The target is a HEPN domain-containing protein from Hymenobacter: MLKADHIRYWKETAESDWLAAHDLFRANRHLQCLFFAHLTIEKLSKAHWVQDNVDDHPPRTHNIIRLWTATQLVASADHENTAADLNRFQLEGRYPDYQQVVSQQATEQYTRSLLQEAESLRLWLLSKLP

The starting binder is a nanobody, numbered sequentially along its chain: EVQLVESGGGLVQPGRSLTLSCAASGFTISSYSVGWYRQAPGKQRELVAAIIRSRTNYADSVKGRFTISRDNAKNSIYLQMNSLRPEDTALYYCAAWDRYGGYVYWGQGTQVTVSS

Here is the predicted structure of the unmutated complex.
Amino acid sequence: MLKADHIRYWKETAESDWLAAHDLFRANRHLQCLFFAHLTIEKLSKAHWVQDNVDDHPPRTHNIIRLWTATQLVASADHENTAADLNRFQLEGRYPDYQQVVSQQATEQYTRSLLQEAESLRLWLLSKLP
Amino acid sequence: EVQLVESGGGLVQPGRSLTLSCAASGFTISSYSVGWYRQAPGKQRELVAAIIRSRTNYADSVKGRFTISRDNAKNSIYLQMNSLRPEDTALYYCAAWDRYGGYVYWGQGTQVTVSS
Repeated sequence: MLKADHIRYWKETAESDWLAAHDLFRANRHLQCLFFAHLTIEKLSKAHWVQDNVDDHPPRTHNIIRLWTATQLVASADHENTAADLNRFQLEGRYPDYQQVVSQQATEQYTRSLLQEAESLRLWLLSKLP
Repeated sequence: EVQLVESGGGLVQPGRSLTLSCAASGFTISSYSVGWYRQAPGKQRELVAAIIRSRTNYADSVKGRFTISRDNAKNSIYLQMNSLRPEDTALYYCAAWDRYGGYVYWGQGTQVTVSS
């Protein structure tokens, strides 16, 4: 599998997750919406990792900002803040009281706002991929 | 040593107002997300209001009645509660968490009781 095939894989699966996030938002499943919004940005970040590294197999981390450290991306403060907020919605392995706090924060207003920020970040990441 | 200390709770009549305060020590709240949660007897702790970066977030049940604010110079967080209802009766907790998600710091809670 060529490097370009790996990049295409991450881009295509990110698009599928982005569509799922919007379906979940329409269904009022806001926590799940943000989980898939995080996955979208994570996968696009993995596409950038593949683009900028000799290896075609990105780290298995779910931390968007950590993935960017090994890329040529220079994110704005706003995009970095959006990525940090999205990272919070990858809940596996977090302390139980943290998970309860974060799940309660996924109100319609917050989810709509973060989803809009994620769209801006998504478009920026796509603009720097082939 | 990180501490969050709530104050301002009490017994009030329905329709009245109350202001809760939370003093933080051992850290600078400007670097944290902050919020108020509440717990009524026999119920799970629920979000009341939070400031996440520059955004405020309110539970639907309090929207339009409650206002969260912070004063970074005083290292303090506030909850203005207007038009109080009996269902607002709960133990109110101040909380702080960093954006990278290790721990949630909690206060001890301050009781708010709304009854005639």

All structures and outcomes here come from computational prediction rather than measurement.

Does W97D improve or worsen binding to the target? It greatly improves predicted binding, and the variant becomes the incumbent, the design that later trials build on. In the binder's CDR3, Trp97 rests against target Val101 and Gln105. Asp97 instead forms a salt bridge with target Arg88 and touches Tyr98. Pairing those charges plausibly outweighs the loss of hydrogen bonds elsewhere, to target Val101, Thr107 and Gln109.

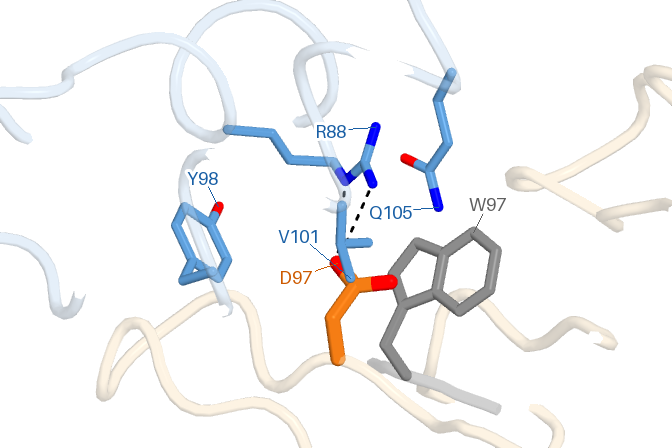
W97D, with the old side chain gray, the new one orange, and target Arg88, Tyr98, Val101 and Gln105 blue. Throughout, dashed lines are the polar contacts of just the one model drawn; the text goes by what most predictions agree on, which may be fewer bonds.

What happens to binding in the V104G variant? It is predicted to fall sharply. Val104 in CDR3 sits against target Asp97, Tyr98 and Val101, and the glycine variant cannot be placed reliably. Removing the side chain probably costs hydrophobic contact and loosens the loop.

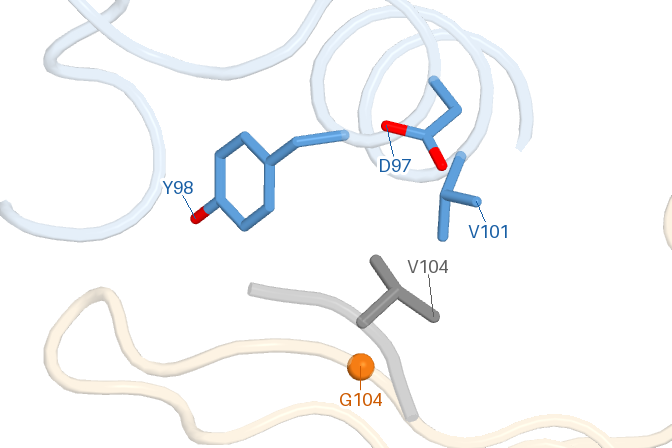
V104G beside target Asp97, Tyr98 and Val101.

True or false: R55Y with V104W would boost affinity? False; predicted affinity drops steeply. Tyrosine cannot keep the salt bridges from CDR2's Arg55 to target Asp85 and Glu117, and tryptophan may be too bulky for binder position 104. With no dependable pose, neither substitution can be singled out.

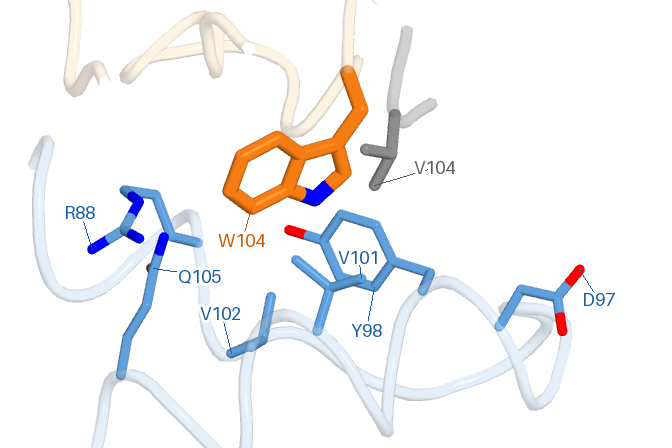
V104W near target Arg88, Asp97, Tyr98 and Val101.

Is the variant with I29V and R55F at least as good as the incumbent? Yes, it is predicted to surpass it, and both substitutions carry forward. In the binder, Phe55 gives up arginine's salt bridges and lies against target Tyr110 and Ser113, a helical surface that may suit an aromatic ring. Position 29 in CDR1 has no consistent target contact either way, though an indirect contribution is possible.

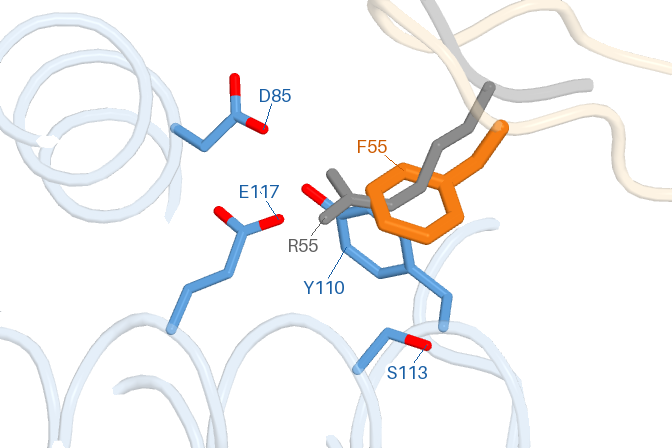
R55F with target Asp85, Tyr110, Ser113 and Glu117.

Do V29I, D97F and V104T together improve or worsen binding? They worsen it in the prediction. Binder Phe97 touches target Val101 but loses the Arg88 salt bridge, while binder Thr104 only grazes target Tyr98 and leaves Val101. Either loss could matter, and new hydrogen bonds elsewhere do not appear to compensate.

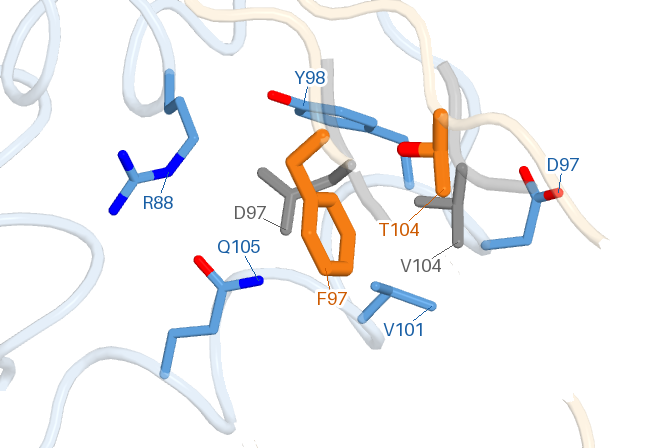
D97F and V104T among target Arg88, Tyr98, Val101 and Gln105.

What happens to binding with V34M, R53H and Y103R? It is expected to rise, and this variant becomes the incumbent. In CDR2, His53 keeps arginine's contact with target Asn81 but drops its salt bridges to Asp85 and Glu117. Binder position 34 still makes no lasting contact, and 103 still only brushes target Tyr98. Elsewhere, binder Ala50 now meets target Gln105 and binder Asn57 hydrogen-bonds to target Thr107. The fit may be better overall, but no single substitution can take the credit.

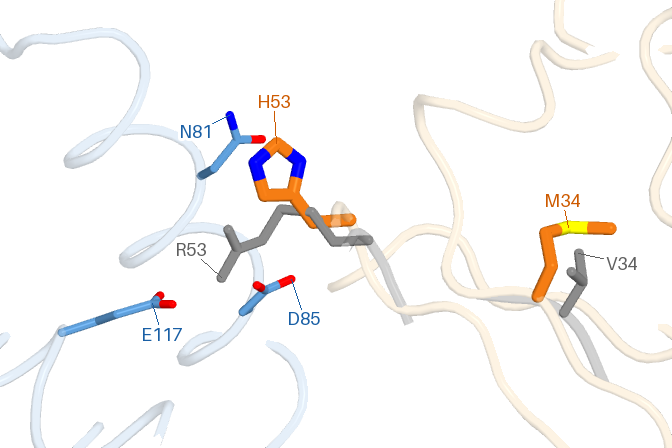
R53H and V34M, shown with target Asn81, Asp85 and Glu117.

True or false: S33L would raise affinity? False; modelled affinity is far lower. Ser33 in CDR1 nestles against target Arg88 and hydrogen-bonds to it. Leucine is larger and its side chain cannot make that bond, which may explain why no convincing pose emerges.

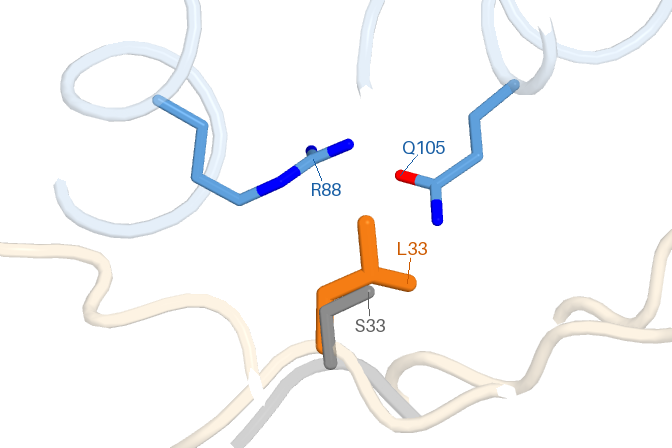
S33L beside target Arg88 and Gln105.

Does S33Q at least match the incumbent? No, it is predicted to fall far short. Glutamine preserves the hydrogen bond to target Arg88, but binder Arg99 loses its contacts with target Asp85 and Arg88, and binder Ala50 leaves target Gln105. The longer side chain seems to disturb the surrounding interface, suggesting that size matters here.

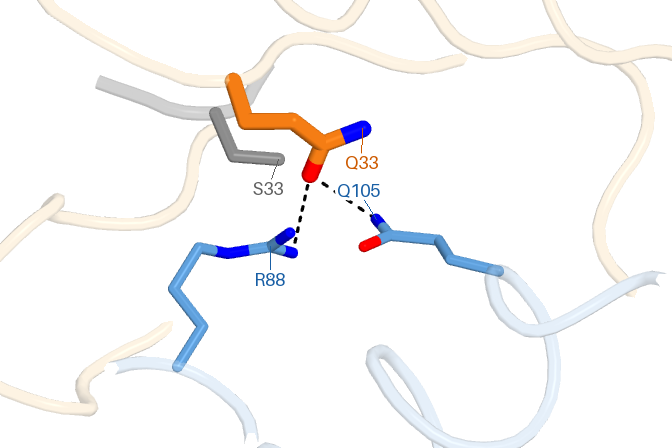
S33Q beside target Arg88 and Gln105.

Does N57D with R99E improve or worsen binding? It worsens predicted binding drastically, leaving the pose uncertain. In the incumbent, CDR2's Asn57 hydrogen-bonds to target Thr107 and the Gln105 backbone, while CDR3's Arg99 pairs with target Asp85. Aspartate lacks asparagine's side-chain hydrogen-bond donor, and glutamate would face a like charge, so either could be responsible.

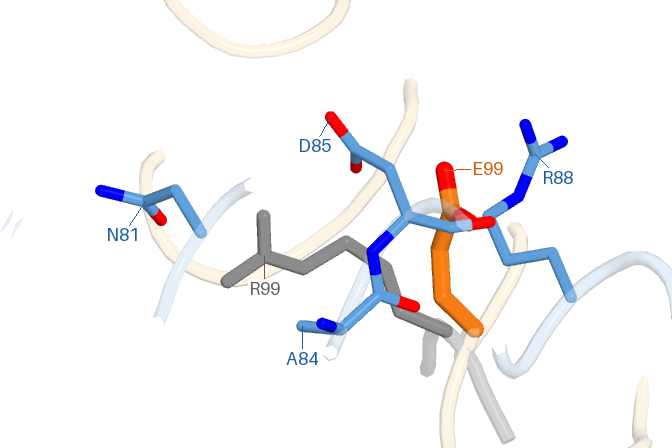
R99E, overlaid on the incumbent's pose, with target Asn81, Ala84, Asp85 and Arg88.

What happens to binding with R99T alone? It is predicted to go down. Binder Arg99 reaches target Asn81, Ala84, Asp85 and Arg88, whereas the shorter threonine touches Asn87 and Arg88 and bonds through its backbone to Arg94. CDR3 picks up contacts with target Tyr95 and Asp97, but these apparently cannot replace arginine's reach and charge.

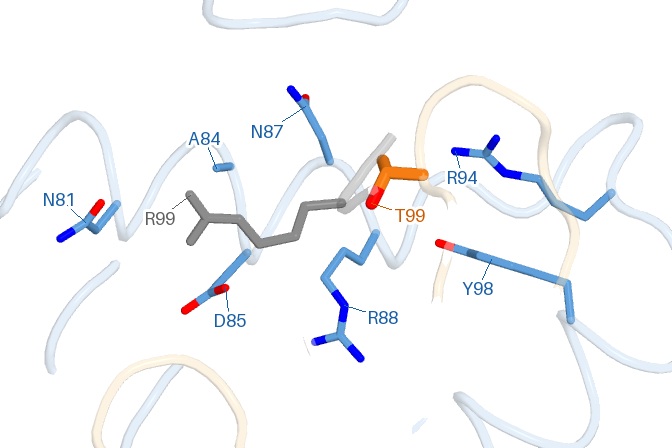
R99T among target Asn81, Asp85, Asn87, Arg88 and Arg94.

True or false: H53L would strengthen binding? False; computed affinity falls a long way. Leucine touches target Asn81 just as histidine does, although binder Ala50 and Asp97 lose their packing against target Gln105 and Tyr98, respectively. The contacts at position 53 itself do not explain so large a drop.

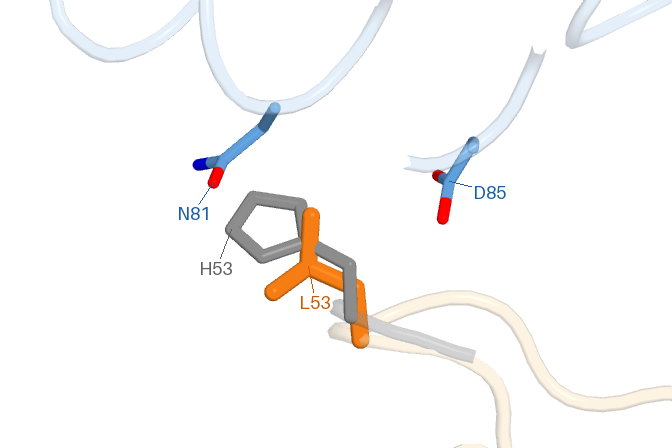
H53L near target Asn81 and Asp85.

Does the variant with H53R, F55R and Y100T meet the incumbent's standard? No, its predicted binding is much weaker. The restored arginines bring back salt bridges to target Asp85 and Glu117. In CDR3, however, Tyr100 lies against target Asn63 and Asn87 and bonds through its backbone to Arg94, while threonine merely skims Arg94. Added charge pairs do not guarantee a better design.

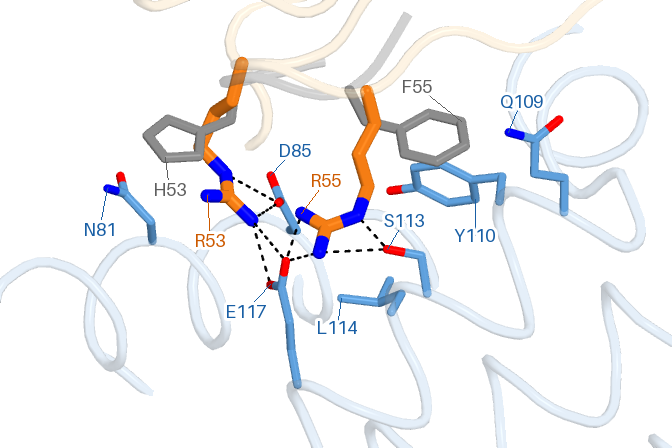
F55R and H53R with target Asn81, Asp85, Tyr110, Ser113 and Glu117.

Do S33R, F55L and G102L improve or worsen binding? They worsen it severely in the model, which finds no reliable pose. In the binder, Arg33 would put bulk and positive charge beside target Arg88, and Leu55 removes the ring facing target Tyr110. Binder Gly102 hardly contacts the target, but may give CDR3 flexibility that leucine restricts.

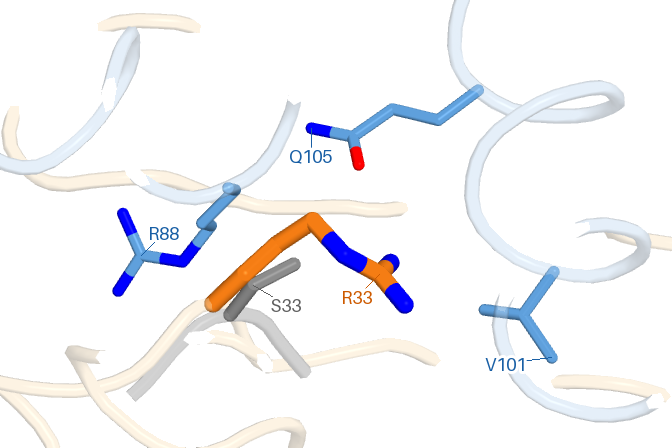
S33R near target Arg88, Val101 and Gln105.

What becomes of binding with D97S, R99P and Y100F? It is expected to drop steeply, and the binder's placement is unresolved. Serine and proline remove the charges that pair with target Arg88 and Asp85, and proline also constrains the backbone. Those are plausible causes, but the effect of losing binder Tyr100's hydroxyl cannot be separated from them.

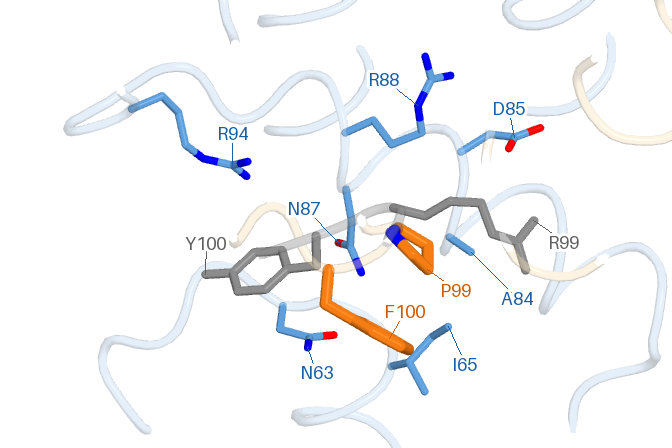
Y100F and R99P among target Asn63, Asp85, Asn87, Arg88 and Arg94.

True or false: S33D with G102Y would boost affinity? False; predicted affinity is far lower, with no trustworthy pose. Aspartate looks like a natural partner for target Arg88, yet may not fit where serine does. Alternatively, tyrosine may distort CDR3 where glycine skirts target Arg94, Tyr95 and Tyr98.

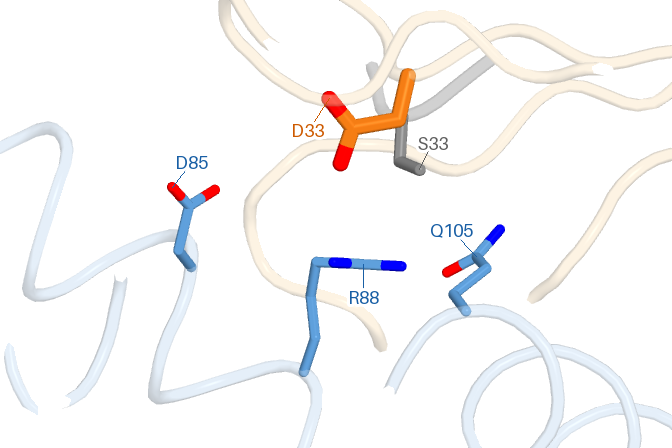
S33D beside target Asp85, Arg88 and Gln105.

Can a variant with F55Y, Y100T and R103V equal the incumbent? No, it falls far short in the prediction. Binder Tyr55 keeps phenylalanine's contacts and adds a hydrogen bond to the backbone of target Tyr110, while binder position 103 stays peripheral. Likelier costs are binder Thr100's weakened contacts and the lost bond from binder Asn57 to target Thr107.

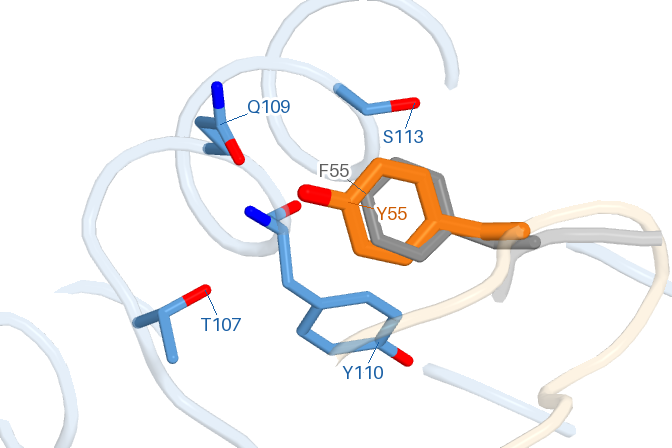
F55Y with target Thr107, Gln109, Tyr110 and Ser113.

Can you tell me whether S33R with Y100T improves or worsens binding to the target? It greatly worsens predicted binding, and no clear pose forms. The pair replaces both the small partner of target Arg88 and the ring against target Asn63 and Asn87, so crowding, repulsion and lost packing could all contribute.

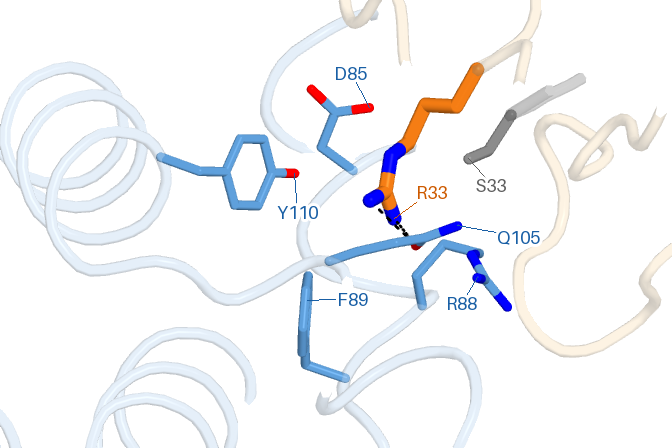
S33R among target Asp85, Arg88, Phe89, Gln105 and Tyr110.

What happens to binding with S33R, F55D and Y100L? It is predicted to fall heavily, without a dependable pose. Besides placing arginine next to target Arg88, this trial puts a charge where binder Phe55 meets target Tyr110 and removes binder Tyr100's ring. Their individual costs are unknown.

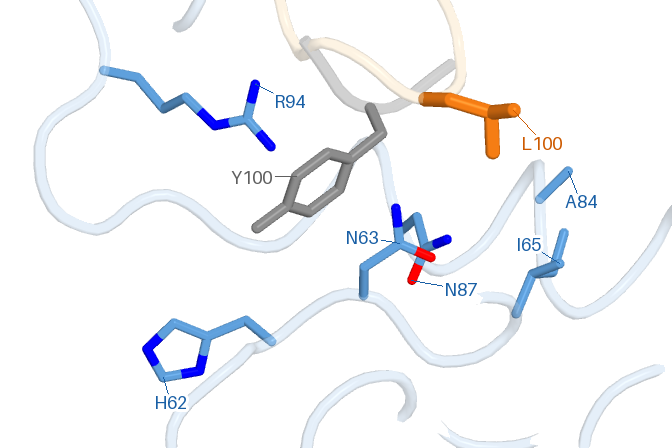
Y100L near target His62, Asn63, Asn87 and Arg94.

The best design overall carries I29V, V34M, R53H, R55F, W97D and Y103R: EVQLVESGGGLVQPGRSLTLSCAASGFTVSSYSMGWYRQAPGKQRELVAAIIHSFTNYADSVKGRFTISRDNAKNSIYLQMNSLRPEDTALYYCAADDRYGGRVYWGQGTQVTVSS

It is predicted to bind far better than the starting nanobody, with moderate confidence in its modelled interface.

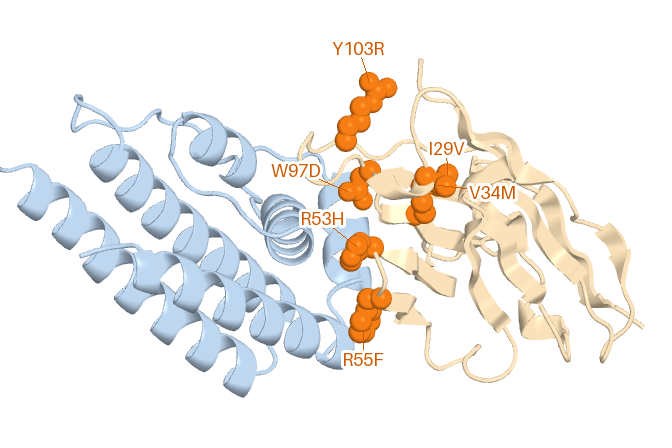
The final complex, with the target pale blue, the binder pale orange, and side chains that differ from the start as orange spheres.

What does this target want from a binder? The predictions favor complementary charges in CDR3: aspartate at 97 for target Arg88 and arginine at 99 for target Asp85. They also favor a small, polar serine at 33, histidine over leucine at 53, and a compact, hydrophobic valine at 104 against target Tyr98 and Val101. Support for binder Phe55 against target Tyr110, Asn57 beside target Thr107, and Tyr100 against target Asn63 and Asn87 comes only from combined substitutions. Binder framework residues Tyr37, Arg45, Leu47 and Trp106, never varied, line the target helix from Gln100 to Gln105. The predictions argue against enlarging binder position 33, stripping the side chain from 104, or giving up either CDR3 salt bridge.